The surface covered by this binder combined a strand and loop bearing tryptophan, histidine and proline with neighboring helices that mixed aromatic and charged side chains. It belonged to a DksA C4-type domain-containing protein from Deinococcus.

Target sequence: MTSTDEQLLQDFFRIRVIADRAVLEVACLSWEGPHTPITTWETVEELRSGMDAQARARAALEDERWFGVCTLCGERNPNGWLMTLDDECICHRCAERHRQIVF

The starting design was a helical minibinder of 91 residues: SLAEEIEAQKERIRAELDERAAQFRRNLDRYRERHPEDVEFVEELERDVRKLVETQRAKIDREESPSRLRIIAEQNKMALYRLNQAIKARQ

Every structure and every change in binding described here was computed, and none was measured. Mutated residues always belong to the binder, and the partners they touch to the target.

## Mutant 1: I71N/Y81F

On binder helix 3, Ile71 packed against the target's Asp11 and Phe12, and Tyr81 against Met83, Ile101 and Phe103. Predicted binding was essentially unchanged, so the starting design stayed. Asn71 lay against Phe12 and Trp81, and Phe81 against Met83 and Ala95, apparently an even trade.

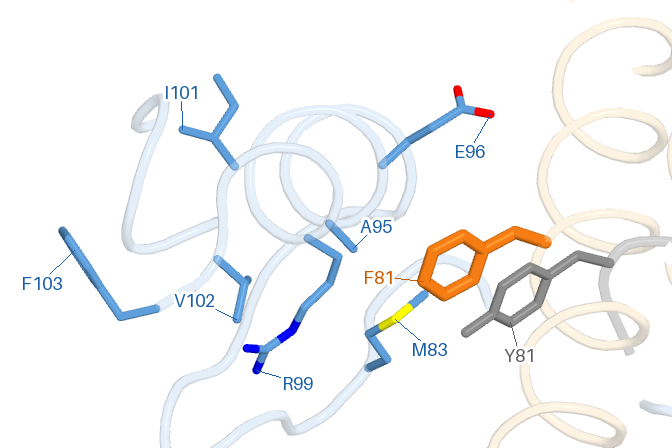
Y81F is shown near target Met83, Ala95 and Phe103, with the old side chain gray, the new one orange and target residues blue. Dashes in these pictures mark polar contacts in a single prediction; only those that persist from model to model count as bonds in the text.

## Mutant 2: L52N/R70T

Leu52, on helix 2, rested on the target's Pro37, while Arg70, on helix 3, formed a salt bridge with Asp11. The result was a large predicted loss. Asn52 only grazed His35 and Pro37, and Thr70 had no stable partner. Losing either the nonpolar packing or the charge pair could explain it.

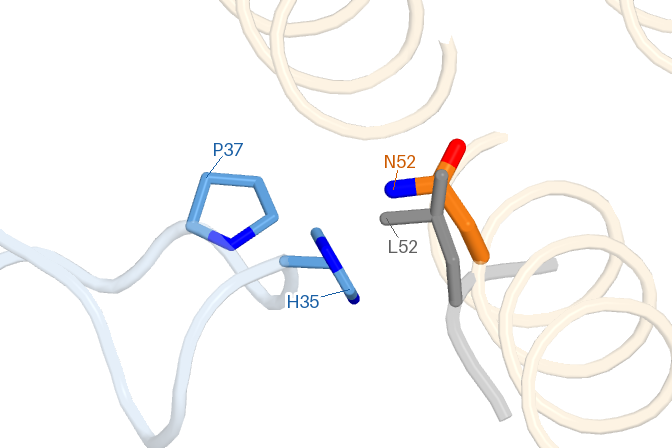
L52N is shown beside target His35 and Pro37.

## Mutant 3: R20I/L45F

Arg20, on helix 1, hydrogen-bonded to the target backbone at Phe103, and Leu45, on helix 2, brushed His35. This mutant underperformed in silico. Phe45 packed on His35, but Ile20 made no lasting contact, and binder Leu52 slipped off Pro37. The added ring evidently could not compensate.

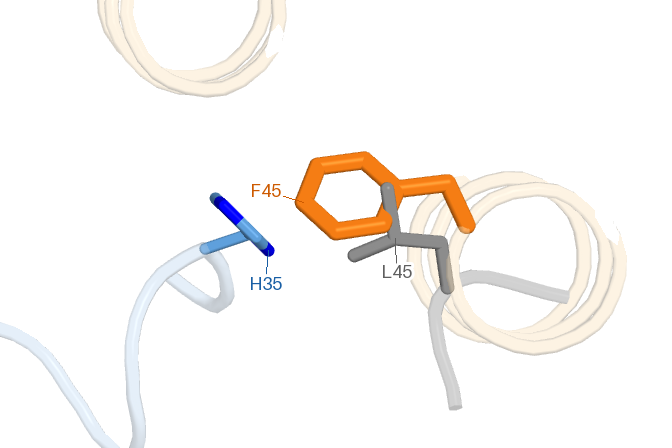
L45F is shown with target His35.

## Mutant 4: Q56F/M78W

Gln56, on helix 2, scarcely reached Pro37, whereas Met78, on helix 3, sat against Trp31, His92 and Phe103. The prediction hardly moved, and neither mutation was kept. Phe56 covered Trp31 and Pro37, and Trp78 spread across Trp81, Leu82, Met83, His92 and Phe103. Binder Leu52 and Lys59 lost their hold on Pro37, perhaps cancelling the extra packing.

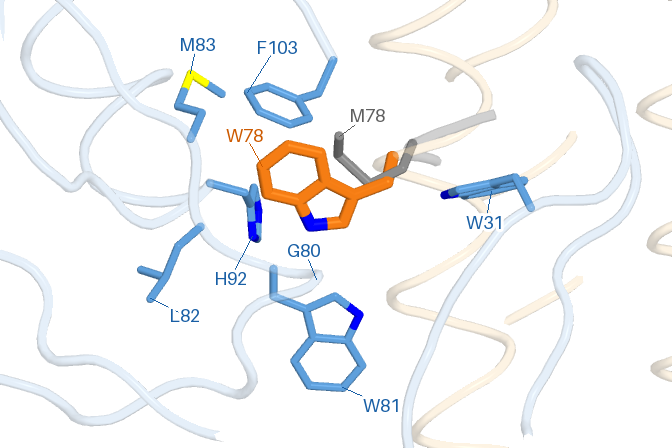
M78W is shown among target Trp31, Trp81, Met83, His92 and Phe103.

## Mutant 5: Q75M/R82M

Both positions lay on helix 3. Gln75 packed on Pro37 and hydrogen-bonded to Thr39, while Arg82 lay against Trp31 and hydrogen-bonded to the backbone of Pro34. The pair was expected to hurt badly. No reliable pose emerged, so blaming the lost polar groups remained a guess.

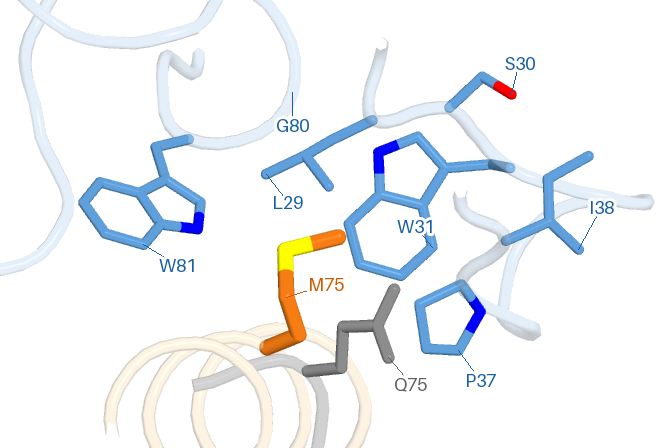
Q75M is shown near target Leu29, Trp31, Pro37 and Trp81.

## Mutant 6: Q75M/R82E

Methionine again replaced Gln75, the partner of Pro37 and Thr39, while Arg82, beside Trp31 and Pro34, had its charge reversed. A steep predicted loss followed, with the binder's placement uncertain. Since both mutants shared Q75M and removed the arginine, the causes could not be separated.

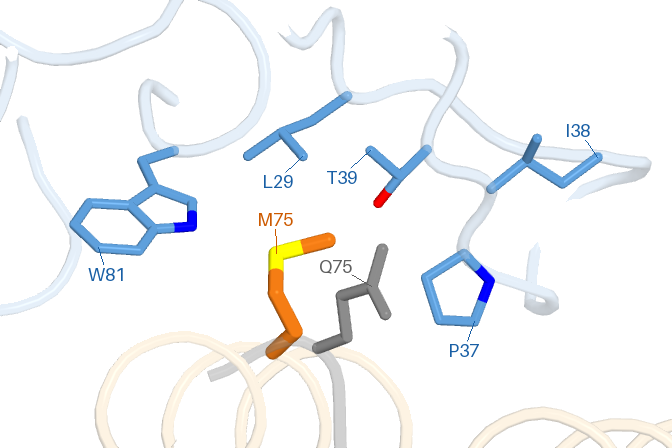
Q75M is shown with target Leu29, Pro37, Thr39 and Trp81.

## Mutant 7: R68L/M78I

On helix 3, Arg68 made only glancing contact with Trp41, and Met78 touched Trp31, His92 and Phe103. This mutant outperformed the starting design in silico and became the best design so far. Leu68 packed on Trp41, and Ile78 settled against Trp31, Trp81 and His92. Branched nonpolar side chains plausibly suited these rings, though neither mutation was tested alone.

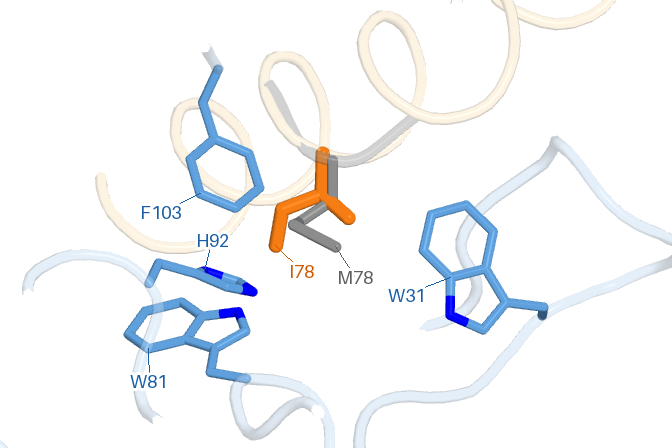
M78I is shown among target Trp31, Trp81, His92 and Phe103.

## Mutant 8: T55D/S67R

Thr55, on helix 2, skimmed Thr36, while Ser67, on helix 3, hydrogen-bonded to Asp11 and the backbone of Gln10. Predicted binding fell sharply. Asp55 stayed marginal, and Arg67 lay against Asp11 but bonded to the backbone of Phe13 instead. Binder Leu68 left Trp41, hinting that arginine crowded a site suited to serine.

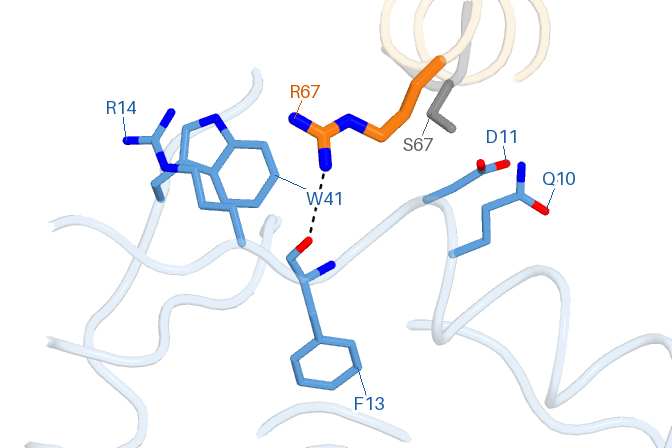
S67R is shown near target Gln10, Asp11, Phe13 and Trp41.

## Mutant 9: Q56M/Q75L

In the best design so far, both glutamines packed on Pro37, and Gln75 also hydrogen-bonded to Trp81. The mutant was a draw in silico and was set aside. Met56 stayed on Pro37, and Leu75 touched Leu29 and Pro37, so nonpolar packing may have substituted for the hydrogen bond.

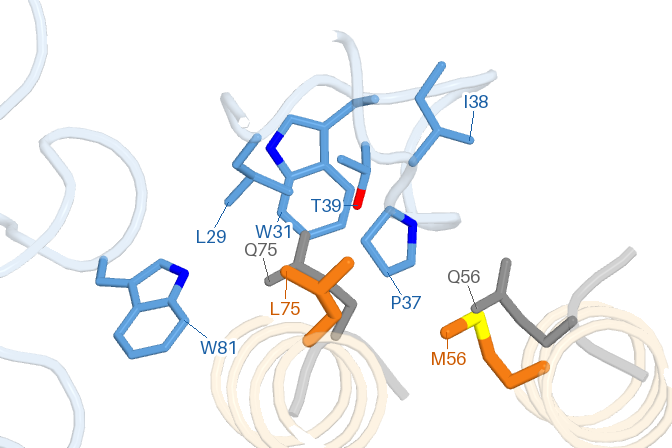
Q75L and Q56M are shown around target Leu29, Pro37, Thr39 and Trp81.

## Mutant 10: Q56I/R82I

Gln56 leaned on Pro37, and Arg82 spanned Trp31 and the backbone of Pro34. These mutations brought a large predicted loss. Ile56 still reached Pro37, but Ile82 found no steady partner and the binder shifted. Because position 56 had accepted other nonpolar residues, the missing arginine was the likelier cause.

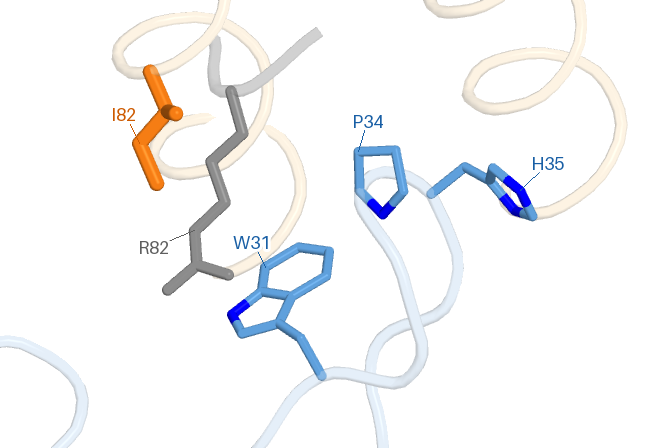
R82I is shown beside target Trp31, Pro34 and His35.

## Mutant 11: I78R/R82L

Ile78 sat among Trp31, Trp81 and His92, and Arg82 touched Trp31 and Pro34. The combination was expected to hurt. Arg78 kept those neighbors and hydrogen-bonded to the backbone of Trp81, while Leu82 kept only Trp31. Burying a charge or losing the Pro34 bond may have outweighed the new interaction.

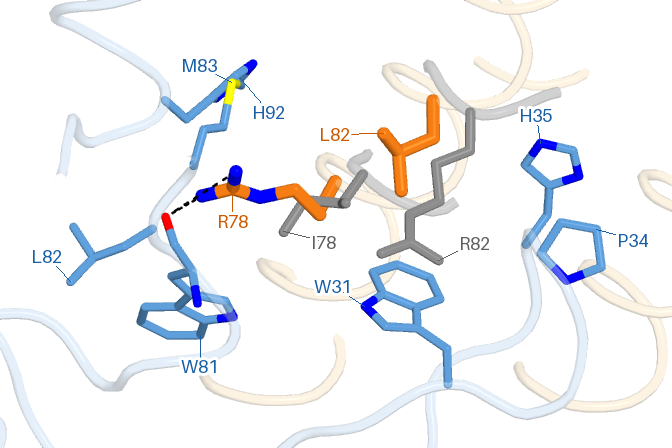
I78R and R82L are shown with target Trp31, Pro34, Trp81 and His92.

## Mutant 12: L52E/K59L

From helix 2, Leu52 packed on Pro37 and Lys59 hydrogen-bonded to its backbone. The mutant severely underperformed in silico. Its pose was too uncertain to interpret, although both mutations removed chemistry that had held this proline.

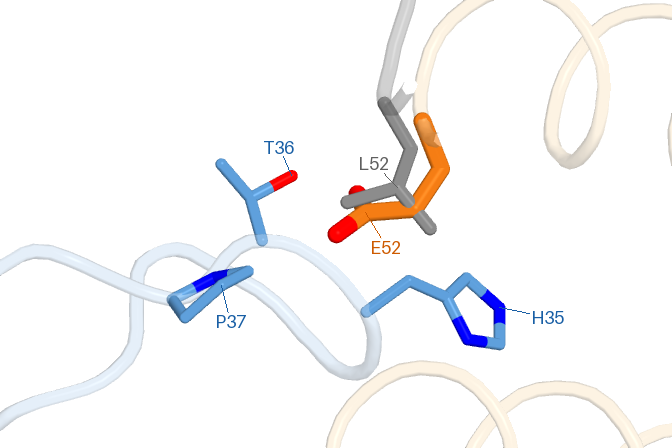
L52E is shown near target His35, Thr36 and Pro37.

## Mutant 13: R20A/I78E

Arg20 reached the backbone of Phe103, while Ile78 lay against Trp31, Trp81 and His92. Here there was a predicted loss. Ala20 made no stable contact, and Glu78 retained Trp31 and His92 but not Trp81. A carboxylate probably fitted these aromatic surroundings poorly, though the truncated arginine may also have mattered.

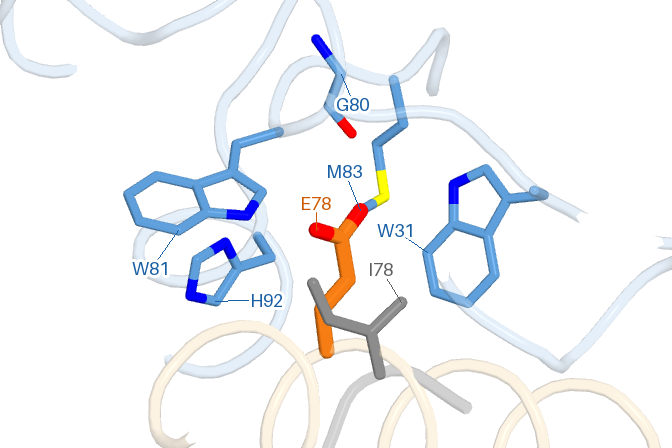
I78E is shown among target Trp31, Trp81 and His92.

## Mutant 14: R20A/I78T

Alanine again replaced Arg20, the partner of Phe103, and threonine took Ile78's place among Trp31, Trp81 and His92. The predicted loss was large. Ala20 remained detached, and Thr78 reached only Trp31. With R20A shared, threonine fared worse than glutamate, presumably because it was too short to span the site.

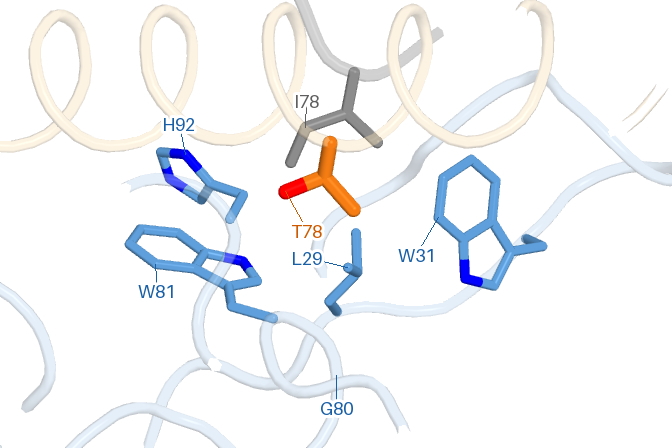
I78T is shown with target Leu29, Trp31, Trp81 and His92.

## Mutant 15: R82K/L83E

Arg82 contacted Trp31 and Pro34, and its helix 3 neighbor Leu83 packed on His35. Neither gain nor loss was predicted, and the mutations were not adopted. Lys82 lay against Trp31 and Phe103, while Glu83 both packed on and hydrogen-bonded to His35. A long, positive side chain seemed adequate at 82 without the Pro34 bond, though Glu83 may have compensated.

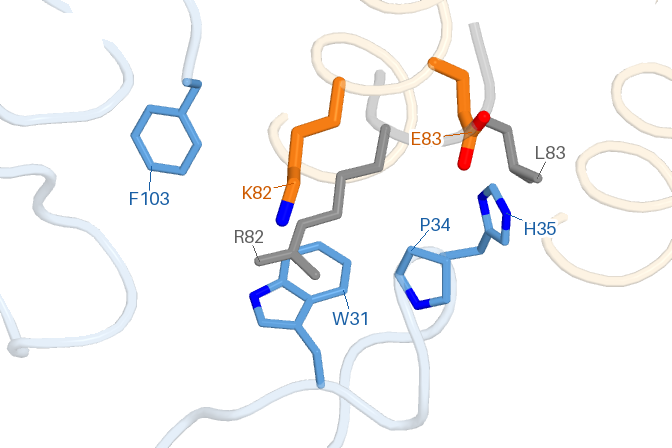
R82K and L83E are shown near target Trp31, Pro34, His35 and Phe103.

## Mutant 16: Q75E/Y81L

Gln75 touched Pro37 and hydrogen-bonded to the target's Trp81, while the binder's Tyr81 rested on Ile101 and Phe103. The pair gave a predicted gain and joined R68L/M78I in the best design so far. Glu75 kept Pro37 and hydrogen-bonded to Thr39, and Leu81 packed against Met83, His92 and Glu96. Binder Arg20 switched from Phe103 to a salt bridge with Glu96, and Leu68 left Trp41. Leucine may have nestled better against the target helix, but the credit could not be divided.

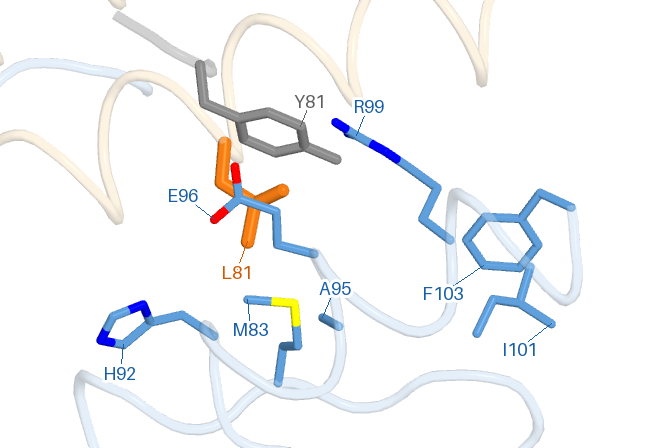
Y81L is shown among target Met83, His92, Glu96, Ile101 and Phe103.

## Mutant 17: K51R/L52Y

On helix 2, Lys51 formed a salt bridge with Glu32, and Leu52 packed on Pro37. This change was expected to hurt considerably. Arg51 failed to hold the bridge despite its charge. Tyr52 still touched Pro37, but binder Thr55 and Gln56 lost their packing, as though the larger ring had wedged the helix away.

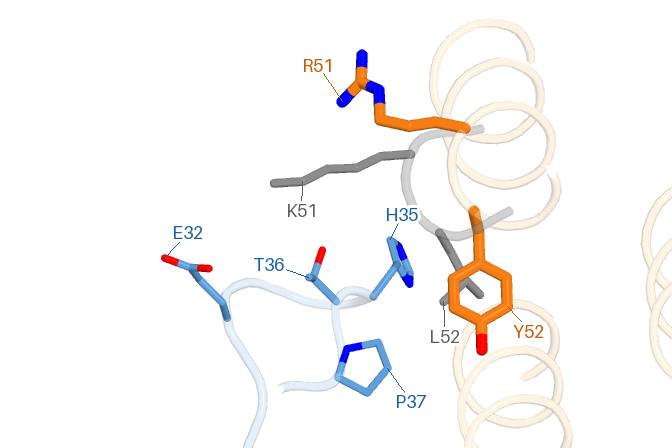
L52Y and K51R are shown beside target Glu32, His35, Thr36 and Pro37.

## Mutant 18: K51N/L52S

Small polar residues replaced Lys51, paired with Glu32, and Leu52, resting on Pro37. The mutant underperformed in silico. Asn51 had no lasting partner, and Ser52 hydrogen-bonded to the backbone of His35, while binder Asp48 lost its bond to that histidine. The new bond seemingly could not replace the salt bridge and nonpolar packing.

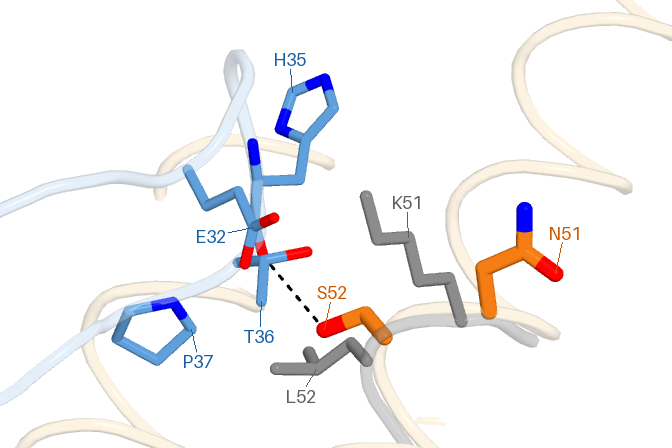
L52S and K51N are shown with target Glu32, His35, Thr36 and Pro37.

## What this target wants

The best design overall was mutant 16, carrying R68L/Q75E/M78I/Y81L. It far outperformed the start in silico, with a confidently modelled interface.

Final sequence: SLAEEIEAQKERIRAELDERAAQFRRNLDRYRERHPEDVEFVEELERDVRKLVETQRAKIDREESPSLLRIIAEENKIALLRLNQAIKARQ

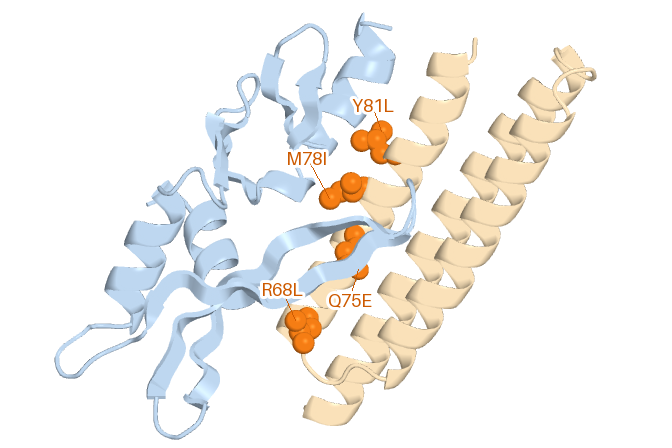
The final complex is shown with the target pale blue, the binder pale orange and side chains that differ from the start as orange spheres.

The predictions favored a nonpolar center on binder helix 3, with Ile78 among the target's Trp31, Trp81 and His92, and Leu81 against Met83 and His92. Position 82 did best with a long, positive side chain over Trp31, and position 75 with glutamate reaching Thr39, although leucine was tolerated. On helix 2, they favored Leu52 on Pro37, supported by Lys59.

Around that center, the favored design kept the binder's small Ser67 and positive Arg70 at Asp11, Lys51 at Glu32, and Arg20 at Glu96. Because mutations came in pairs, these preferences remained inferences. The predictions argued against replacing Leu52 with polar or bulky residues, putting charged or short polar residues at 78, making position 82 nonpolar or acidic, and removing Arg20. Extra aromatic bulk alone brought no predicted gain.